The target is a lipocalin-like domain-containing protein from Flavobacterium.

Target sequence: MVLSLFTFANCKNNQDKILGGTWSIKEIRVNQKNFLPFLYVNTFGFHCEDKSAWFHASYFFESDKLANWEVVENNGIFDSIKIKSKIKIYNDSFKIKITKSTESEQLHLIMESKNVYISAYKIVDDY

Starting antibody Fv, numbered sequentially along each chain: VH: EVQLVQSGAEVKKPGESLKISCKGSGYSLTSGPVSWVRQMPGKGLEWMGFIFPSSSKTNYAPSFQGQVTISADKSISTAYLQWSSLKASDTAMYYCARLSENELPGGYASWGQGTLVTVSS VL: DIQMTQSPSSLSASVGDRVTITCRASQSIDTMVAWYQQKPGKAPKLLIYAADDLESGVPSRFSGSGSGTDFTLTISSLQPEDFATYYCQQLYKLPFTFGQGTKVEIK

Here is the predicted structure of the unmutated complex.
């Protein structure tokens, strides 16, 4: 019997695994204004394997399918994510909070920078 | 700070083609759309459409769809507005403009100086 | 398409007067209105964005207000350099339509 090793080498740690996938945006504020109506598609994603990220276009900016992300550890706590993107509102460091919804068991992500607030639920895992 | 420099004034006859340009300086044109605005003599401002230079994806106001072509060359930070066959009613000032990059959601903070197009027999 | 209707179409006022220009959208546009000043032979200049946010470098006598369908640009004390045509624009839904303009003349 030949066993194919399916590895999760693209997800180096548990935080990367938790963040990896496709997130559905429930709320996005930019400079305290509701920004959700301006997005063509209300999702974004993180890939574990190459640490890339993708963000859809809005009326104000082009999509970025080649952004990068990194979870930042502070004193043993992974409480922020640094995103490098050509899209200015995403090109920042975000405080993050991840919880599991008691109603749907979906992962809920809050991402917050100086100018941007995002509330999103994971809809697709990235293995 | 983005500065937009447009090509010079044009005097044309009906039926001729024309391509006018809008060159960005300072920061790249790749982060947001370049828009075109028409102002007919003595009239108000009309939003014509925009292009995302990186993908060349366009959006046109309905009255301009099929009447003009908006294009871009990101390698030289330049957007274009072109007509295959000019009409006298195309006589207008044409502005390029960009939305604010620093204050989203914003307004059109950067404008070219305008290109006057005159189409007459 | 969202129609933007400005009023008045023109007005005359004296230096020092308070000037109010209104813009009405054909549907709710939240706060997604910009206001522009245009002087003869010049490109438009952004004054106000997001209904009430003042653009950098714009004098504080300019202010904006409104939400939903009714929006106002106010010049608290008209100056000689404020002679111009003013436009509102919605940036809520493509195409980003302008109002027809309001010409402000100084008596």
């Amino acid at each position: 019997m030949v066993l194919s090793l399916f590895t999760f080498a693209n997800c180096k740690n548990n935080q990367d695994k938790i963040l990896g996938g496709t997130w559905s945006i429930k709320e996005i504020r930019v400079n305290q204004k509701n920004f959700l109506p301006f997005l063509y598609v209300n999702t974004f994603g993180f890939h574990c394997e190459d640490k890339s990220a993708w963000f859809h276009a809005s009326y104000f900016f082009e999509s970025d399918k080649l952004a990068n992300w990194e979870v930042v550890e502070n004193n043993g706590i992974f409480d922020s994510i640094k995103i490098k993107s050509k899209i200015k509102i995403y090109n920042d460091s975000f405080k993050i909070k991840i919880t599991k919804s008691t109603e749907s068991e979906q992962l809920h992500l809050i991402m917050e920078s100086k100018n941007v607030y995002i509330s999103a639920y994971k809809i697709v895992d990235d293995y | 700070e983005v500065q937009l420099v447009q090509s010079g004034a044009e005097v044309k006859k009906p039926g001729e083609s024309l391509k006018i340009s809008c060159k960005g300086s300072g920061y790249s044109l790749t982060s947001g759309p370049v828009s075109w605005v028409r102002q007919m003599p003595g009239k108000g401002l009309e939003w014509m459409g925009f292009i995302f230079p990186s993908s060349s994806k366009t959006n046109y106001a309905p009255s301009f769809q099929g009447q003009v072509t908006i294009s871009a060359d990101k390698s030289i930070s330049t957007a274009y507005l072109q007509w295959s066959s000019l009409k006298a009613s195309d006589t207008a000032m044409y502005y390029c403009a960009r939305l604010s990059e620093n204050e989203l959601p914003g307004g059109y903070a950067s404008w070219g100086q305008g290109t006057l197009v005159t189409v007459s027999s | 398409d969202i129609q933007m209707t400005q009023s008045p179409s023109s007005l005359s006022a004296s230096v020092g007067d308070r000037v109010t220009i209104t813009c009405r959208a054909s549907q709710s546009i939240d706060t997604m209105v910009a206001w522009y000043q245009q002087k003869p032979g010049k490109a438009p200049k952004l004054l106000i964005y997001a209904a009430d946010d003042l653009e950098s470098g714009v004098p504080s006598r300019f202010s904006g207000s409104g939400s939903g369908t009714d929006f106002t640009l106010t010049i608290s004390s008209l100056q000689p350099e404020d002679f111009a045509t003013y436009y509102c624009q919605q940036l809520y839904k493509l195409p980003f339509t302008f109002g027809q303009g309001t010409k402000v003349e100084i008596k």

Every structure and binding outcome here comes from computation, not measurement.

The first variant is VH Phe52Trp/VL Tyr92Val. In the starting template, VH Phe52 rests against target Phe61 and Glu62, and VL Tyr92 against target Pro37. As I read the prediction, the pair makes little difference to binding, so the template stays. The tryptophan also reaches target Tyr59 and Phe60, and the valine still meets Pro37. However, VH Pro33 loses target Phe60 and VH Glu101 loses its salt bridge to target Lys88, which may offset the wider contact.

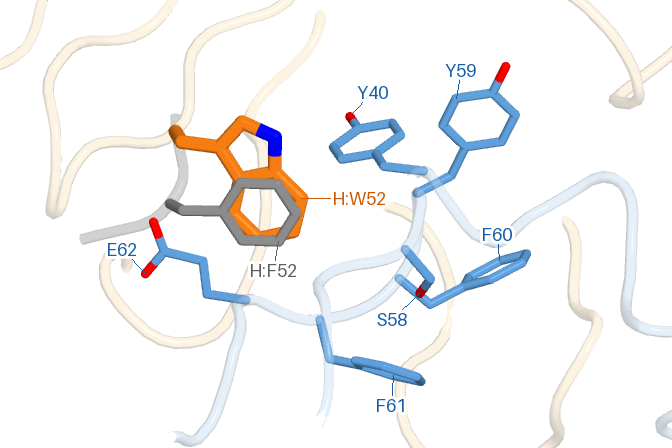
VH Phe52Trp, with the old side chain in gray, the new one in orange and target residues, including Tyr59 to Glu62, in blue. Each close-up shows one of several predicted models, with close polar atoms joined by dashes; the text follows the consensus of the predictions, so the two can differ.

VH Phe52Tyr/VH Leu104Thr/VL Ala50Lys changes the same phenylalanine and two other residues. VH Leu104 touches target Phe60 and hydrogen-bonds through its backbone to target Asn31, while VL Ala50 lies against target Lys33. Benchmarked against the template, this variant ranks far lower for predicted binding. No reliable pose emerges, so contacts cannot explain the drop, though a new lysine might repel target Lys33.

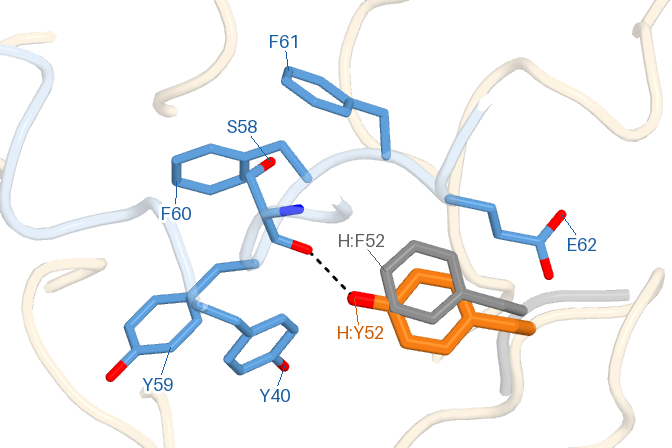
VH Phe52Tyr with target Tyr40 and Ser58 to Glu62.

VH Glu101Val/VH Leu104Phe replaces the glutamate paired with target Lys88 and the leucine beside target Phe60. The variant is expected to leave the antibody less able to bind. Its placement on the target is too uncertain to tell whether the missing charge or the added ring is responsible.

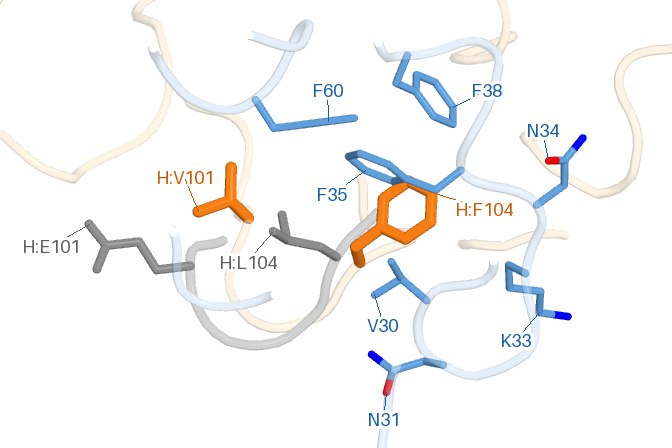
VH Glu101Val/VH Leu104Phe with target residues including Val30, Asn31, Phe35 and Phe60.

Next, VH Leu104Trp/VL Leu94Ile alters the leucines that touch target Phe60 and Tyr59, respectively. The way I see it, this is a predicted loss for binding. The isoleucine keeps its contact, and the tryptophan spreads across target Val30, Lys33, Asn34, Phe35, Phe38 and Phe60. Meanwhile VH Pro105 loses target Phe35 and Phe38, and VH Pro33 loses Phe60. The bulky indole may be gaining its contacts at its neighbors' expense.

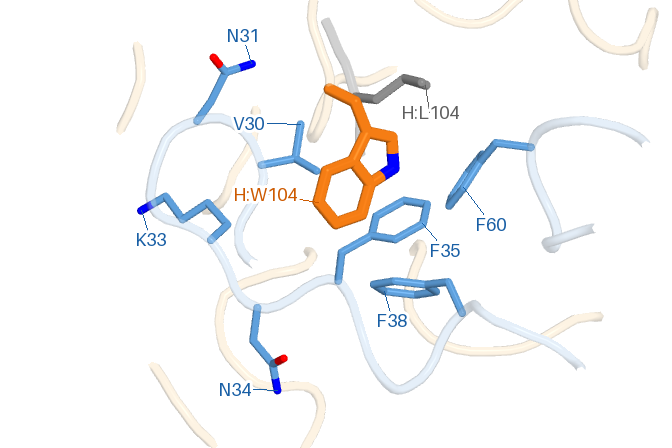
VH Leu104Trp with target residues including Val30, Lys33, Phe35, Phe38 and Phe60.

In VH Ser31Asn/VH Leu99Val, the original serine only grazes target Phe60, Phe61, Glu62 and Lys86, and the leucine sits against Phe60. Set against the template, this variant ranks far higher for predicted binding and becomes the new template. The contacts do not explain why: both new residues touch what the old ones did, and the salt bridge from VH Glu101 to target Lys88 disappears. Neither substitution can be credited alone.

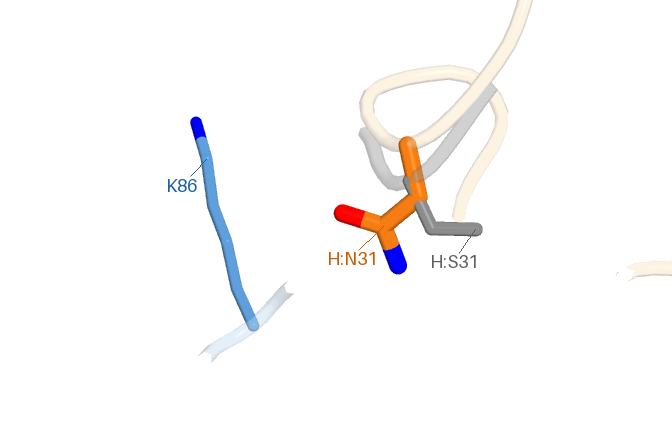
VH Ser31Asn with target Lys86.

VH Glu103Ile/VH Leu104Tyr/VL Lys93Ser is built on that template. There, VH Glu103 brushes target Asn31 and VL Lys93 brushes target Tyr59, while VH Leu104 meets target Asn31, Phe60 and Phe61. The variant is predicted to leave the antibody better able to bind, and all three substitutions are carried forward.

The isoleucine nestles against target Val30, Lys88, Ile89 and Asn115. The tyrosine lies along target Val30, Lys33 and Phe35 and hydrogen-bonds to the Asn34 backbone, while the serine remains peripheral. VH Glu101 regains its salt bridge to target Lys88, although VH Asn102 loses its hydrogen bond there. Burying nonpolar surface while satisfying a backbone polar group plausibly accounts for the gain.

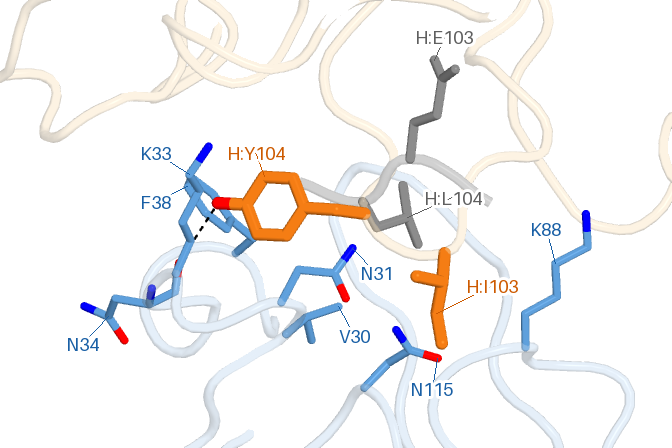
VH Glu103Ile/VH Leu104Tyr with target residues including Val30, Lys33, Asn34, Lys88 and Asn115.

VH Pro33Ser/VH Tyr104Leu changes the proline on target Phe60 and the tyrosine bonded to target Asn34. On my reading, the pair is a computed loss for binding. The serine finds no stable partner, and the leucine keeps the tyrosine's packing partners but has no hydroxyl for the hydrogen bond. VH Ser55 also loses its backbone bond to target Glu62. Any of these losses could contribute.

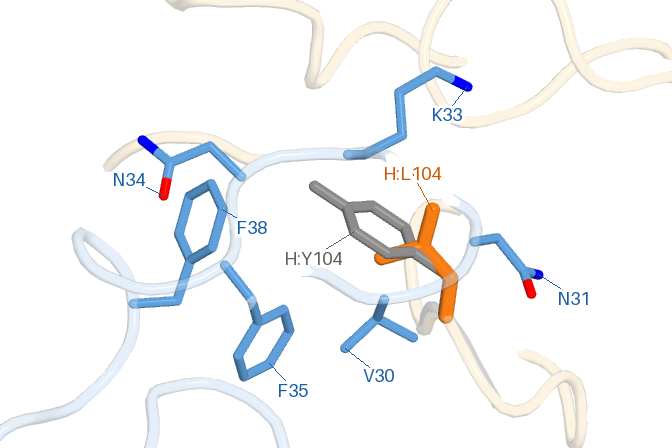
VH Tyr104Leu with target residues including Val30, Lys33, Asn34 and Phe35.

VH Tyr104Ile/VL Asp30Ser replaces that tyrosine again, along with an aspartate that skims target Asn34. Compared with the template, it ranks far lower for modelled binding. The isoleucine retains target Val30 and Lys33 but misses Phe35 and the Asn34 bond, and the serine makes no lasting contact. Backbone bonds from VH Ser55 to target Glu62 and from VL Ala50 to target Lys33 also vanish. A short, branched side chain seems unable to span the tyrosine's site.

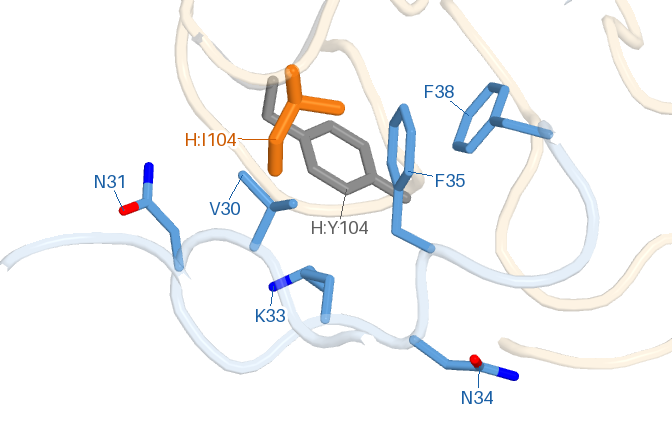
VH Tyr104Ile with target residues including Val30, Lys33, Asn34 and Phe35.

In VH Phe50Tyr/VH Pro105Leu/VL Tyr92Phe, the old phenylalanine lightly touches target Tyr40 and Tyr59, the proline contacts target Phe35 and Phe60, and the tyrosine covers target Pro37 and Phe38. The variant is expected to leave the antibody far less able to bind. VH Tyr50 bonds to the target Tyr59 backbone and VL Phe92 keeps both partners, but VH Leu105 trades target Phe60 for Val30 and Lys33. VH Ile103 loses target Val30, and VH Ser55 and VH Glu101 lose backbone bonds. Proline restricts backbone motion, so removing it may unsettle CDR-H3.

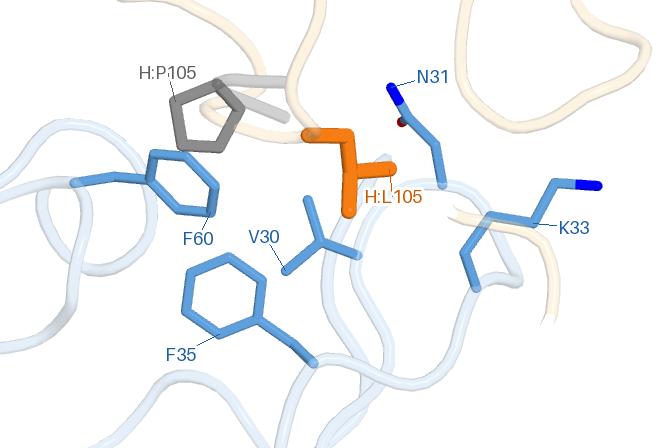
VH Pro105Leu with target Val30, Asn31, Lys33, Phe35 and Phe60.

VH Ser55Asn/VL Asp30Thr swaps a serine that holds target Glu62 through both side chain and backbone, plus the aspartate near target Asn34. To my eye, the prediction is a large loss for binding. Neither new residue keeps a steady hold on the target. A small hydroxyl probably fits that glutamate better than a longer amide does, though a cost from changing VL Asp30 cannot be excluded.

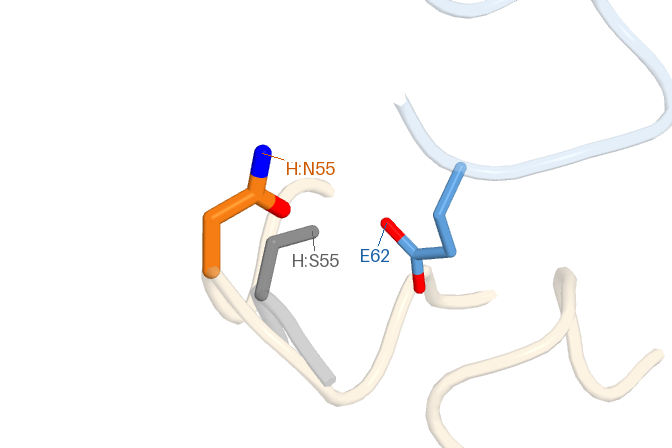
VH Ser55Asn with target Glu62.

VL Thr31Pro/VL Ala50Tyr/VL Phe96Val comes next. The threonine grazes target Lys33, the alanine packs and bonds with that lysine, and the phenylalanine leans on target Tyr59 and Phe60. Benchmarked against the template, this variant ranks far lower for computed binding. The proline and tyrosine both contact target Lys33, and the tyrosine bonds to the backbone there and at Asn34. The valine, however, loses both aromatic partners, and VH contacts with target Val30, Glu62 and Lys88 thin out. The new bonds apparently cannot repay those losses.

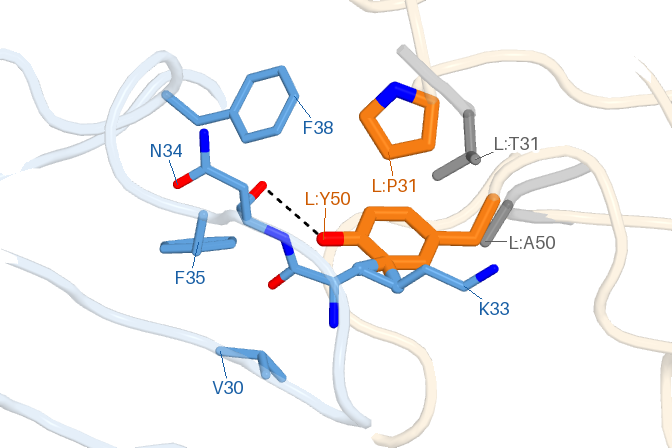
VL Thr31Pro/VL Ala50Tyr with target Val30, Lys33, Asn34, Phe35 and Phe38.

VH Pro33Gln/VH Glu101Asp alters the proline against target Phe60 and the glutamate that holds target Lys88 by a salt bridge and a backbone bond. The variant is predicted to leave the antibody about as able to bind, so the template stands. The glutamine exchanges packing for a bond to the target Tyr59 backbone, the shorter aspartate keeps only its backbone bond, and VH Val99 picks up target Phe60. These changes may roughly cancel.

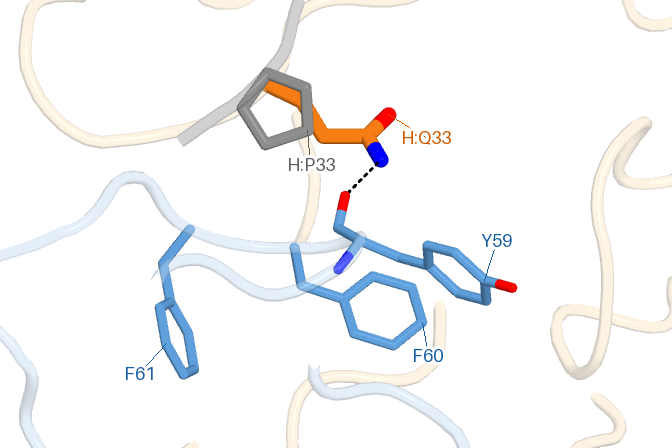
VH Pro33Gln with target Tyr59, Phe60 and Phe61.

VH Gly32Leu/VH Pro33His changes the same proline and the adjacent glycine, which scarcely reaches target Phe60. The way I see it, this is a predicted gain for binding, and the variant becomes the template. The leucine meets target Phe61, while the histidine bonds to the target Tyr59 backbone, packs against Phe60 and pairs with it backbone to backbone. VH Val99 also regains target Phe60. Combining packing with hydrogen bonds here seems to outweigh losing the VH Glu101 salt bridge and the VH Ser55 backbone bond.

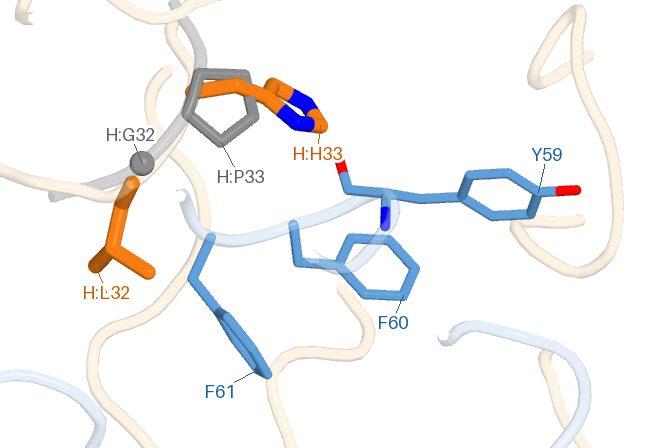
VH Gly32Leu/VH Pro33His with target Tyr59, Phe60 and Phe61.

VH Phe52His/VL Phe96Asn replaces two rings, the first lying against target Phe60, Phe61 and Glu62 and the second against target Tyr59 and Phe60. Set beside the template, it ranks far lower for predicted binding. Both new residues lose target Phe60, although the asparagine still touches Tyr59 and hydrogen-bonds to it. VH Tyr104 also loses its bond to target Asn34. Smaller, more polar side chains probably leave target Phe60 poorly enclosed.

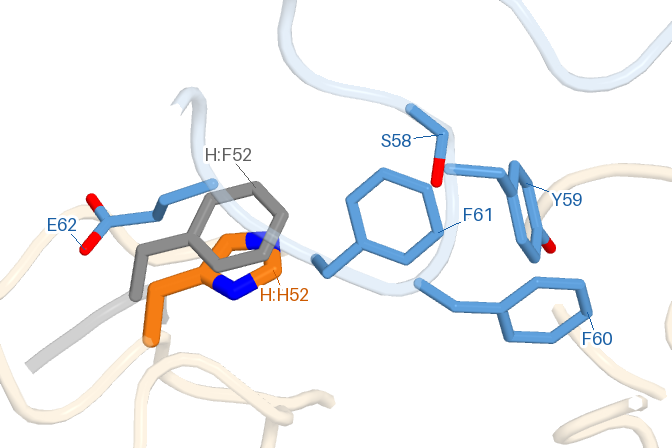
VH Phe52His with target Ser58 to Glu62.

The best design carries VH Ser31Asn/Gly32Leu/Pro33His/Leu99Val/Glu103Ile/Leu104Tyr and VL Lys93Ser. It is predicted to bind far better than the start, and its interface is modelled with confidence.

Final sequence: VH: EVQLVQSGAEVKKPGESLKISCKGSGYSLTNLHVSWVRQMPGKGLEWMGFIFPSSSKTNYAPSFQGQVTISADKSISTAYLQWSSLKASDTAMYYCARVSENIYPGGYASWGQGTLVTVSS VL: DIQMTQSPSSLSASVGDRVTITCRASQSIDTMVAWYQQKPGKAPKLLIYAADDLESGVPSRFSGSGSGTDFTLTISSLQPEDFATYYCQQLYSLPFTFGQGTKVEIK

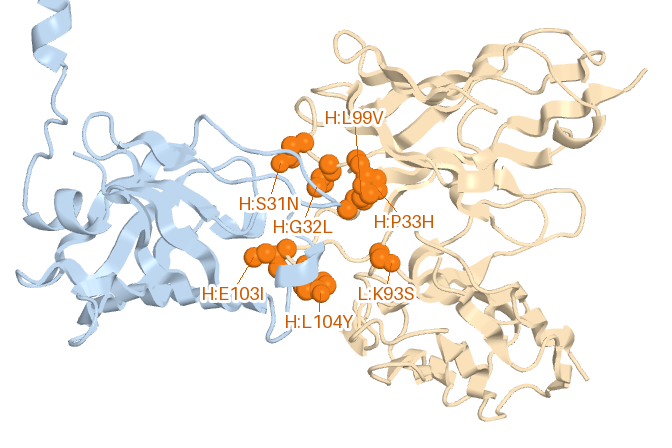
The whole final complex, with the target in pale blue, the antibody in pale orange and side chains that differ from the start as orange spheres.

The predictions favor a binder that wraps the target loop from Tyr59 to Glu62, especially Phe60. That means aromatic rings at VH 52 and VL 96, nonpolar side chains such as VH Leu32, VH Val99 and VH Pro105, and a residue like VH His33 that both packs and hydrogen-bonds. A small hydroxyl at VH 55 suits target Glu62. Around target Val30 and Phe35, they favor a hydrophobic residue at VH 103 together with tyrosine at VH 104, which reaches the target Asn34 backbone. VL Asp52 and VL Asp53 pair with target Lys33, though neither is varied, whereas the salt bridge to target Lys88 appears dispensable.

Because the substitutions come in groups, the cautions are inferences. The predictions argue against shrinking the rings around target Phe60, replacing VH Pro105 or VH Ser55, exchanging VH Tyr104 for an aliphatic residue, or enlarging VL Ala50. Added bulk looks most useful where a position previously made little contact and its neighbors can keep their packing.